Mutating a nanobody against a Streptomyces WYL domain-containing protein

The starting design was a 126-residue nanobody that sat against strands and a neighboring helix of its target, a WYL domain-containing protein from Streptomyces. All complexes described here were computer models, and every binding outcome is a prediction drawn from them, with nothing measured.

Target sequence: MHRDEAVVRLAPGTRLTGPAVRAVDANGLTGDDGWTVATVPIESVEHAHDEFLRLGTAIEVLEPPELRARITATVTALARTYA

Starting nanobody: EVQLVESGGGLVQPGGSLRLSCAASGRTDNVKWLAWFRQAPGQEREFVAGIYLSRDLRLYADSVRGRFTNSRDNSKNTLYLQMNSLRAEDTAVYYCAASTSDRIYEKRKPESFQYWGQGTLVTVSS

The two are predicted to dock like this:
Amino acid sequence: MHRDEAVVRLAPGTRLTGPAVRAVDANGLTGDDGWTVATVPIESVEHAHDEFLRLGTAIEVLEPPELRARITATVTALARTYA
Amino acid sequence: EVQLVESGGGLVQPGGSLRLSCAASGRTDNVKWLAWFRQAPGQEREFVAGIYLSRDLRLYADSVRGRFTNSRDNSKNTLYLQMNSLRAEDTAVYYCAASTSDRIYEKRKPESFQYWGQGTLVTVSS
Repeated sequence: MHRDEAVVRLAPGTRLTGPAVRAVDANGLTGDDGWTVATVPIESVEHAHDEFLRLGTAIEVLEPPELRARITATVTALARTYA
Repeated sequence: EVQLVESGGGLVQPGGSLRLSCAASGRTDNVKWLAWFRQAPGQEREFVAGIYLSRDLRLYADSVRGRFTNSRDNSKNTLYLQMNSLRAEDTAVYYCAASTSDRIYEKRKPESFQYWGQGTLVTVSS
């Protein structure tokens, strides 16, 4: 089992950076809405949280559950700050 | 403990349409993915289309996107593949597959699926 991976959905035209680019090219599958689902390497849940937040609404984290939960907590806190 | 039975295959002319069905039975409450694969003579099985059930997330191989549509009937526990604008290269045995894993990683690979149907032949020929 590989623990250093995340499954993400990417809006059309969204590019990740670094080694994740090759992973998207190799294993990405595109849905009806034009978004691409791919498994990408991550350095850690904490690093991925910060990296993926830079993409805003152009990315959705599907797995692992810990990373999705961390993203959810941050987005919820941000929503309250700007509400 | 999941049984899958495909139906709907047949002979069709190029440009035609077919609708495949996959009936799932047994312990289906743990199934997270349903997918279609196909295998042409002399080729490896290849991913065609899949549904991640909890989110109704539908994914397609590039070669069929826009022509094929996955759907399901929740009341009948049945997966459908609507195949339109069929081409000769779509000729293959089509397999329904199920996975109980929430992981999306390598869902293009047959090894990611634990349960398989027997297959249904689709022939596209003039």

Residues are numbered sequentially along each chain, without an antibody numbering scheme. The nanobody's framework supplied Phe47, against target Leu29, and Tyr60 and Arg65, beside target Thr30, with Tyr60 hydrogen-bonding to it backbone to backbone. In CDR2, Leu57 and Leu59 covered target Val37, while Arg55 formed a salt bridge with target Glu60. In CDR3, Ile104 rested on target Val7 and Leu62, and Arg108 reached the helix at target Ala26 and Asn27. Each design below was made from, and compared with, the best one so far, called the template. All mutations were in the nanobody.

Design 1 carried Y105A in CDR3, and the modelled interface improved. Tyr105 had only grazed target Val7 and Thr39. Alanine kept those light contacts and also brushed target Glu63. The large ring had apparently contributed little, and removing it may have let the loop settle more comfortably. Ala105 entered the template.

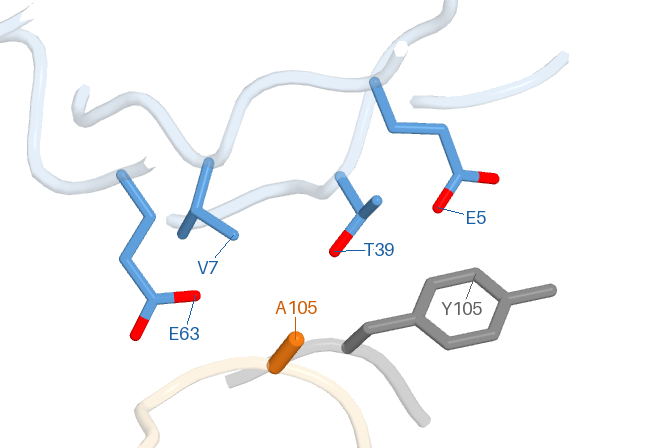
Y105A is shown with the old side chain in gray, the new one in orange, and target Glu5, Val7, Thr39 and Glu63 in blue. Only one of the repeated predictions is pictured each time, with dashes for its possible hydrogen bonds; the discussion ignores those that don't recur across predictions.

With R58Q in CDR2, design 2 saw predicted affinity fall sharply. Arg58 had made only glancing contact with target Thr30, Gly31 and Asp32, yet the glutamine variant could not be placed reliably on the target. Charges attract without close packing, so a positive side chain near Asp32 may have mattered more than its contacts suggested. The template kept arginine.

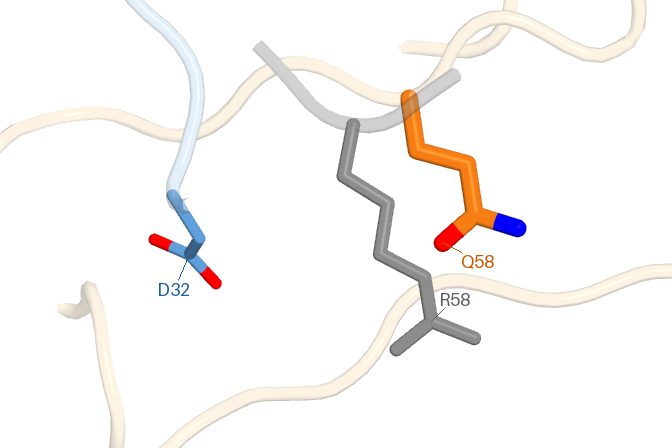
R58Q is shown beside target Asp32.

Design 3 combined R58Y, L59G, R103G and I104K, which together were predicted to destabilize the complex severely. No dependable binding arrangement emerged. The set removed the charge at 58, the packing of Leu59 on target Leu29 and Val37, and the salt bridge from Arg103 to target Glu63. It also put a charged lysine where Ile104 had covered hydrophobic surface. The blame could not be divided, and all were discarded.

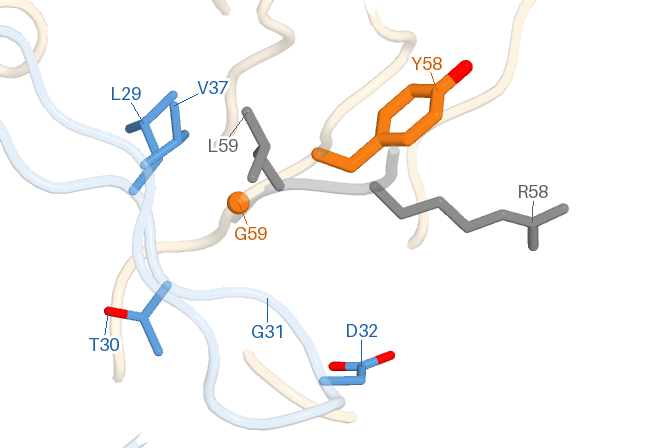
L59G and R58Y are shown with target Leu29, Thr30, Gly31, Asp32 and Val37.

Design 4 paired R58S with A105F, and the modelled interface deteriorated greatly. Of the target residues that Arg58 had skimmed, serine touched only Gly31. Phe105 brushed target Thr39 but no longer Val7 or Glu63. Both the lost charge and the restored ring were plausible causes, given designs 1 and 2. Neither mutation was kept.

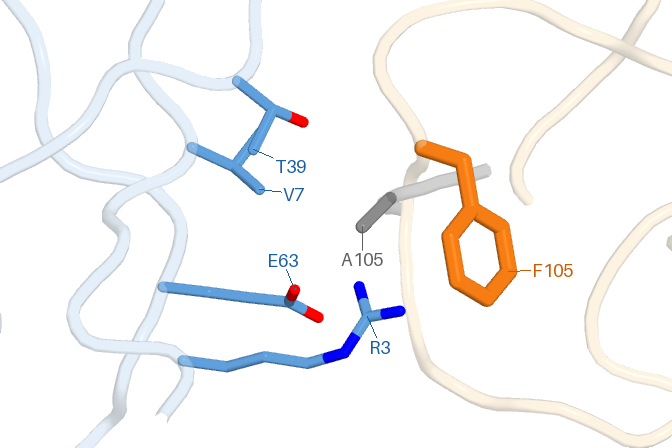
A105F is shown among target Arg3, Val7, Thr39 and Glu63.

R103S, the CDR3 mutation in design 5, left predicted affinity about level. The salt bridge to target Glu63 became a hydrogen bond from serine, while the nanobody's Tyr60 lost a hydrogen bond to target Asp32. A small hydroxyl group seemed able to serve Glu63 about as well as a positive charge. The template was unchanged.

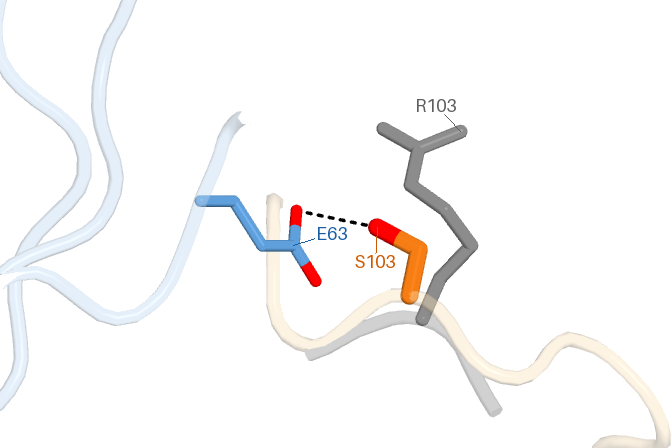
R103S is shown next to target Glu63.

Predicted affinity fell in design 6, which carried L57I in CDR2. Leucine had packed against target Val37, whereas isoleucine leaned on target Arg9 and Leu62 instead. The two side chains are equal in size, but isoleucine branches closer to the backbone, a shape that probably fitted Val37 less well. Leu57 stayed.

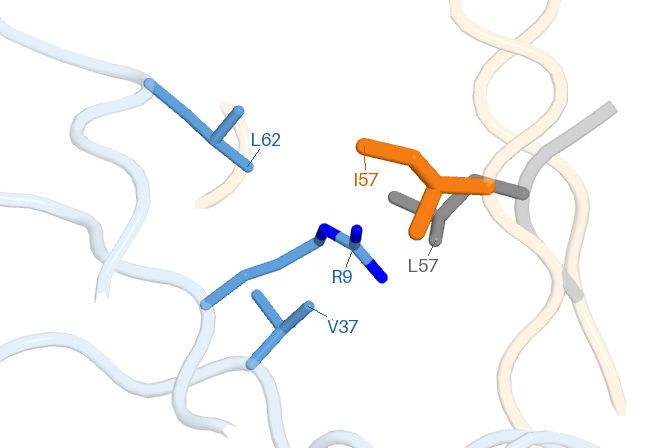
L57I is shown with target Arg9, Val37 and Leu62.

Design 7 introduced E106Y in CDR3, which was predicted to stabilize the complex. Glu106 had made no lasting contact. Tyrosine lay against target Glu5 and Thr39 and hydrogen-bonded to Glu5. It likely suited this spot because it offered both a broad packing surface and a hydrogen-bond donor, where glutamate could have been repelled by the acidic target residue. This became the template.

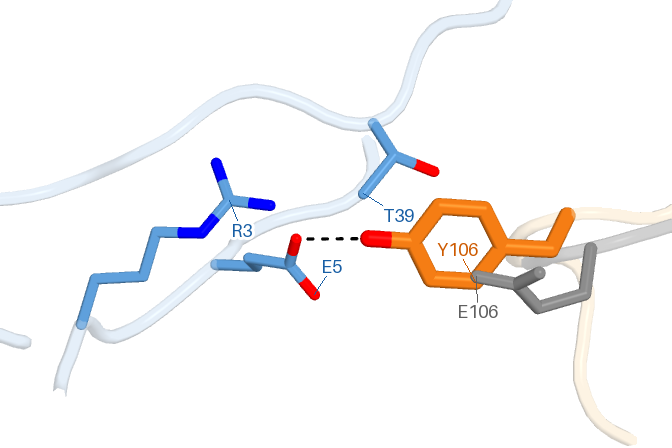
E106Y is shown with target Arg3, Glu5 and Thr39.

In design 8, N30S, R58K, R103S and R108N arrived together, and the modelled interface improved. Position 30, in CDR1, stayed clear of the target. Lys58 preserved a positive charge near target Asp32, and Ser103 hydrogen-bonded to target Glu63. Asn108 gave up arginine's hydrogen bond to the backbone of target Gly28 but kept the one to Ala26, along with the packing on Asn27 and Leu29.

Nearby, the nanobody's Tyr106 gained packing on target Asn27 and a backbone hydrogen bond with target Thr39. A shorter residue at 108 may have let CDR3 sit closer, although no mutation could be credited individually. All four were carried forward.

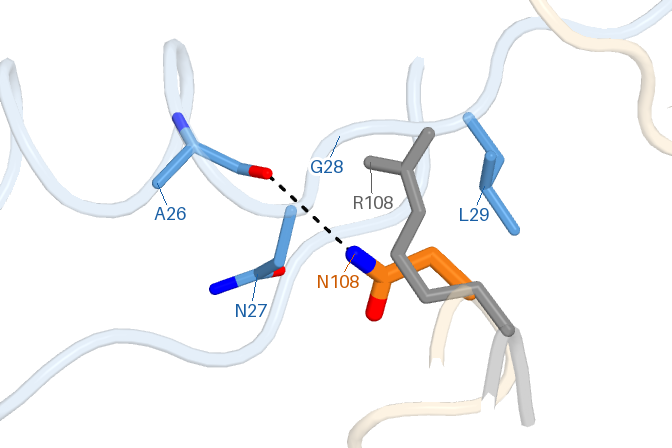
R108N is shown against target Ala26, Asn27, Gly28 and Leu29.

N108L, in design 9, was predicted to destabilize the complex strongly. Leucine still met target Leu29 but lost the contact with Asn27 and the hydrogen bond to the Ala26 backbone. The nanobody's Tyr106 also lost its backbone bond with target Thr39. Leucine resembles asparagine in size but has no side-chain donor, suggesting that this end of the target helix favored a polar partner. Asn108 was retained.

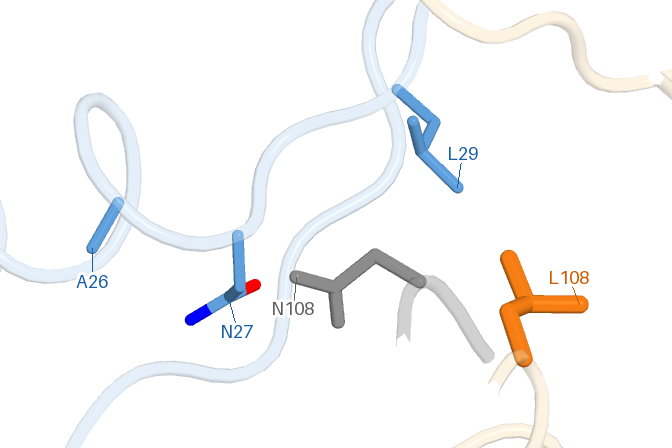
N108L is shown with target Ala26, Asn27 and Leu29.

Design 10 joined W33G in CDR1 to K107F in CDR3, and predicted affinity rose. Neither tryptophan nor glycine at 33 engaged the target steadily. Lys107 had just reached target Leu29, whereas phenylalanine packed against it, although the nanobody's Ile104 let go of target Leu62. Covering a leucine with an aromatic ring was a plausible source of the gain, but an indirect effect of W33G could not be excluded. Both entered the template.

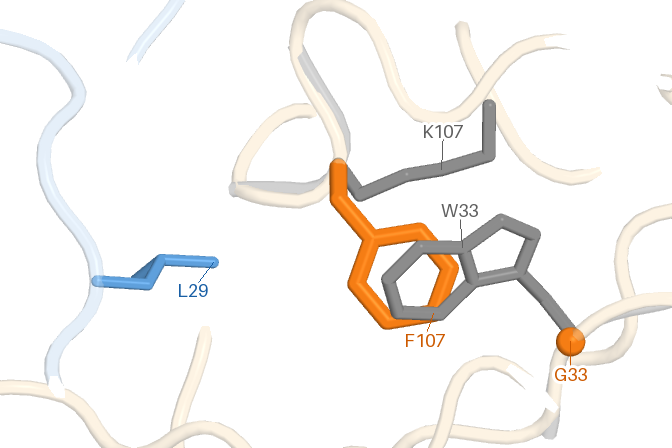
K107F and W33G are shown with target Leu29.

The modelled interface deteriorated badly with K58R, S103E, I104L and Y106I in design 11. Arg58 touched the same target residues as lysine had. Glu103 lost the hydrogen bond to target Glu63, a fellow acid, and Leu104 shifted from target Val7 toward Leu62 and Glu63. Ile106 kept only the packing on target Thr39, and the nanobody's Phe107 came off target Leu29. The loosened CDR3 probably explained the loss, and the set was dropped.

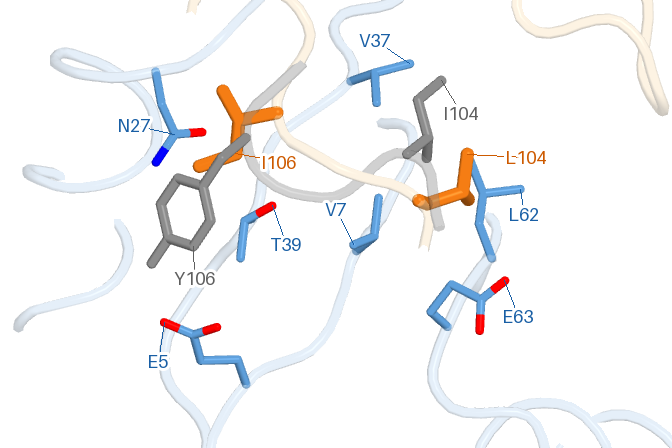
Y106I and I104L are shown with target Glu5, Val7, Asn27, Val37, Thr39, Leu62 and Glu63.

Design 12 contained K58R, S103A, Y106F and N108D, and predicted affinity fell steeply. Arg58 again made only light contacts. Ala103 could not hydrogen-bond to target Glu63, and Phe106, lacking the hydroxyl, stayed on target Asn27 but left Glu5 and Thr39. Asp108 held only target Leu29. The nanobody's Ile104 also lost its contacts, and new ones from its Tyr52 to target Leu62 and Glu63 did not compensate. Removing several hydrogen-bond donors at once was a likely cause. The template stood.

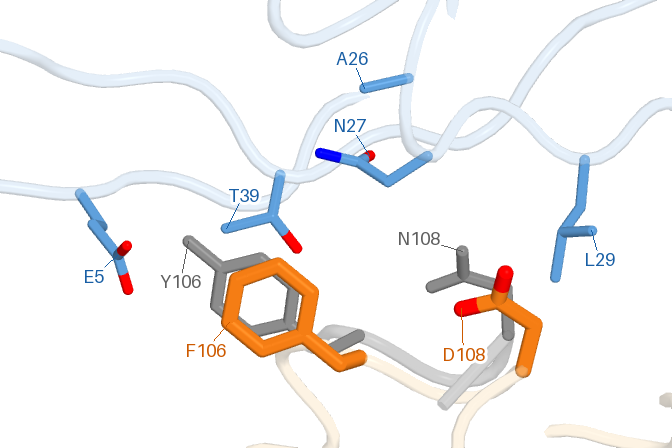
Y106F and N108D are shown with target Glu5, Ala26, Asn27, Leu29 and Thr39.

R55F and N108F, paired in design 13, were predicted to destabilize the complex substantially. Phe55 still lay on target Leu62 but could not form the salt bridge with Glu60. Phe108 touched target Asn27 and Leu29 as asparagine had, yet the nanobody's Tyr106 and Phe107 lost their respective holds on those residues. The extra ring may have displaced its neighbors, though a contribution from Phe55 remained possible. Neither was adopted.

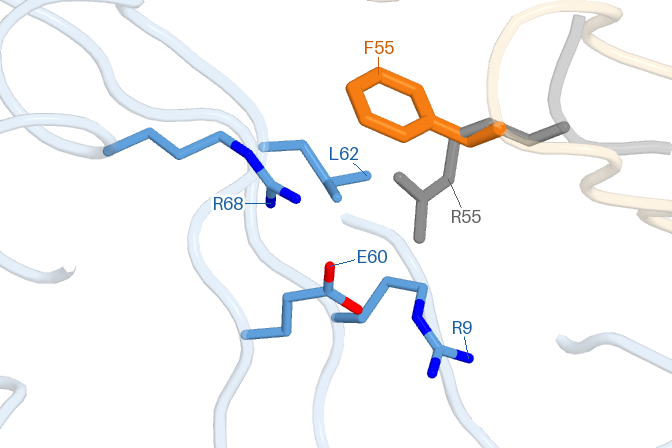
R55F is shown among target Arg9, Glu60, Leu62 and Arg68.

Design 14 carried N108S, and the modelled interface held roughly steady. Serine still packed on target Leu29 and traded packing on Asn27 for a hydrogen bond to that residue's backbone. Arginine, asparagine and serine had now each bonded to the helix backbone from this position, which leucine's side chain could not do. With no clear gain, Asn108 remained.

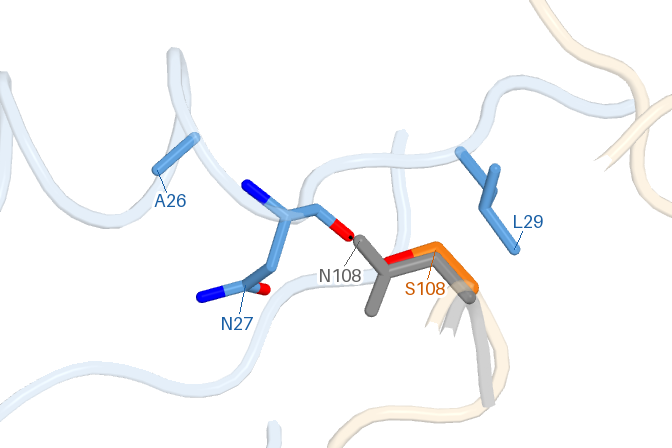
N108S is shown beside target Ala26, Asn27 and Leu29.

For R55G, in design 15, predicted affinity was essentially unchanged. Glycine gave up the salt bridge with target Glu60 and the packing on Leu62. However, Arg55 had also been close to target Arg9 and Arg68, so attraction and repulsion may have roughly cancelled. This made the missing salt bridge an unlikely explanation for design 13. The template kept Arg55.

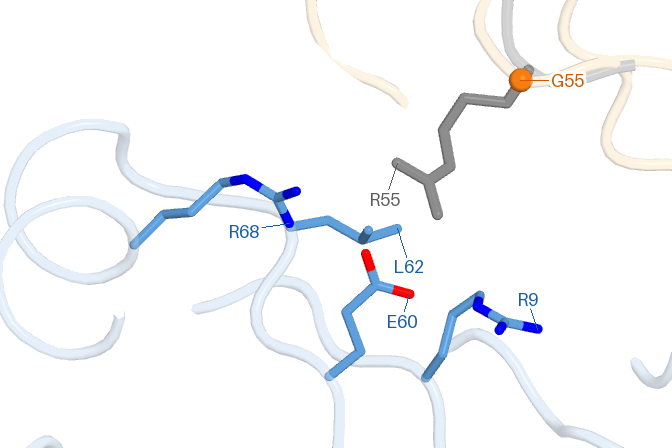
R55G is shown with target Arg9, Glu60, Leu62 and Arg68.

Design 16 placed L57I in the current template, and the modelled interface deteriorated. Leucine had been packing against target Arg9 and Val37, while isoleucine only skimmed Val37 and Leu62. The same result in two backgrounds strengthened the inference that shape mattered here as well as hydrophobicity. Leucine was kept.

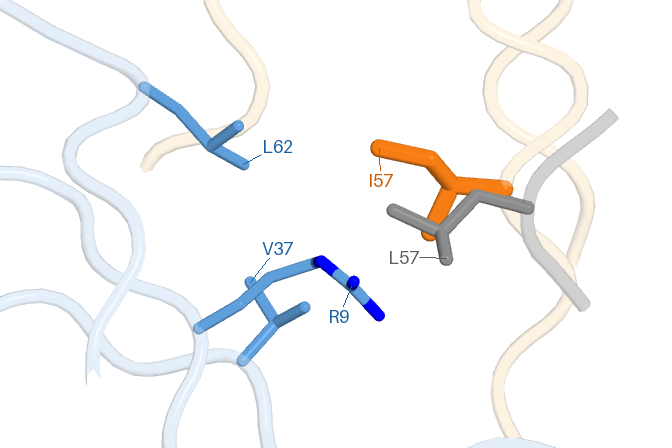
L57I is shown near target Arg9, Val37 and Leu62.

With I104N and Y106T, design 17 showed a large fall in predicted affinity. Asn104 lost the packing on target Val7 and the backbone hydrogen bond with Glu63, retaining only a faint contact with Glu5. Thr106 hydrogen-bonded to target Thr39 but did not reach Glu5 or Asn27, and the nanobody's Ser103 lost its bond to target Glu63. Small polar residues apparently could not replace this pair of larger side chains, and both were discarded.

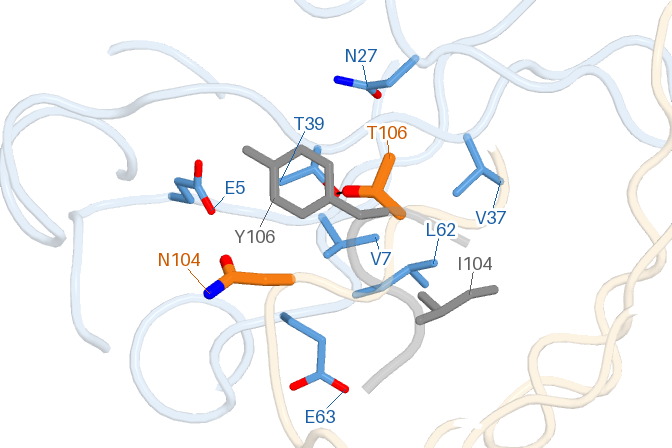
Y106T and I104N are shown with target Glu5, Val7, Asn27, Val37, Thr39, Leu62 and Glu63.

Design 18 brought K32Y in CDR1 together with T100L, D102P and I104L in CDR3, and the set was predicted to leave the stability of the complex about the same. Positions 32 and 100 had no persistent target contact before or after, and Pro102 brushed target Glu63 as aspartate had. Leu104 lost the packing on target Val7 but preserved the backbone hydrogen bond with Glu63. Leucine was therefore tolerable at 104, at least in this company. The template was not replaced.

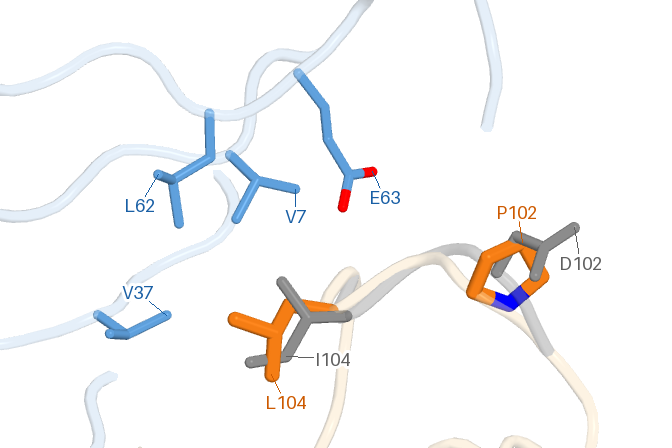
I104L and D102P are shown with target Val7, Val37, Leu62 and Glu63.

The best overall was design 10, carrying N30S, W33G, R58K, R103S, Y105A, E106Y, K107F and R108N. Its predicted affinity was far above that of the starting design, and its interface was modelled with confidence.

Final nanobody: EVQLVESGGGLVQPGGSLRLSCAASGRTDSVKGLAWFRQAPGQEREFVAGIYLSRDLKLYADSVRGRFTNSRDNSKNTLYLQMNSLRAEDTAVYYCAASTSDSIAYFNKPESFQYWGQGTLVTVSS

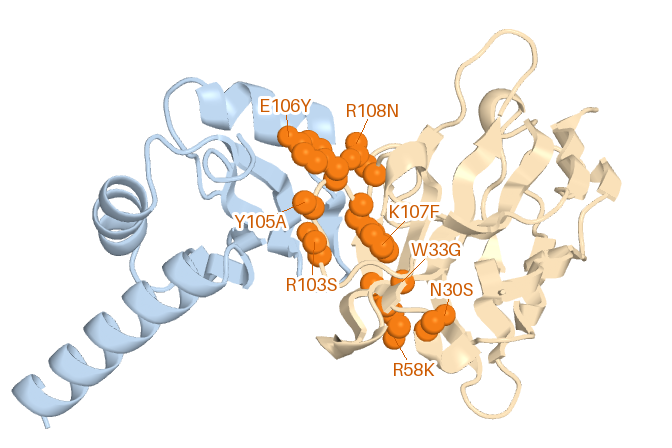
The final complex is shown with the target in pale blue, the nanobody in pale orange, and side chains that differ from the start as orange spheres.

Against this target, the predictions favored hydrophobic cover for target Leu29 and Val37, supplied by the nanobody's Phe47, Leu57, Leu59 and Phe107, with its Tyr60 backbone bonded to target Thr30. They favored a positive charge at nanobody position 58, near target Asp32. In CDR3, the preferred pattern was a hydrogen-bond donor at 103 for target Glu63, an aliphatic residue at 104 near target Val7, a small residue at 105, tyrosine at 106 to span target Glu5, Asn27 and Thr39, and asparagine or serine at 108 against the helix. Arg55 appeared dispensable despite its salt bridge.

The clearest things to avoid, according to the predictions, were isoleucine at 57, glutamine at 58 and leucine at 108. Designs that replaced Tyr106, put a charged or polar residue at 104, or placed an acid at 103 or 108 also fared poorly, though those mutations were only seen in combination with others.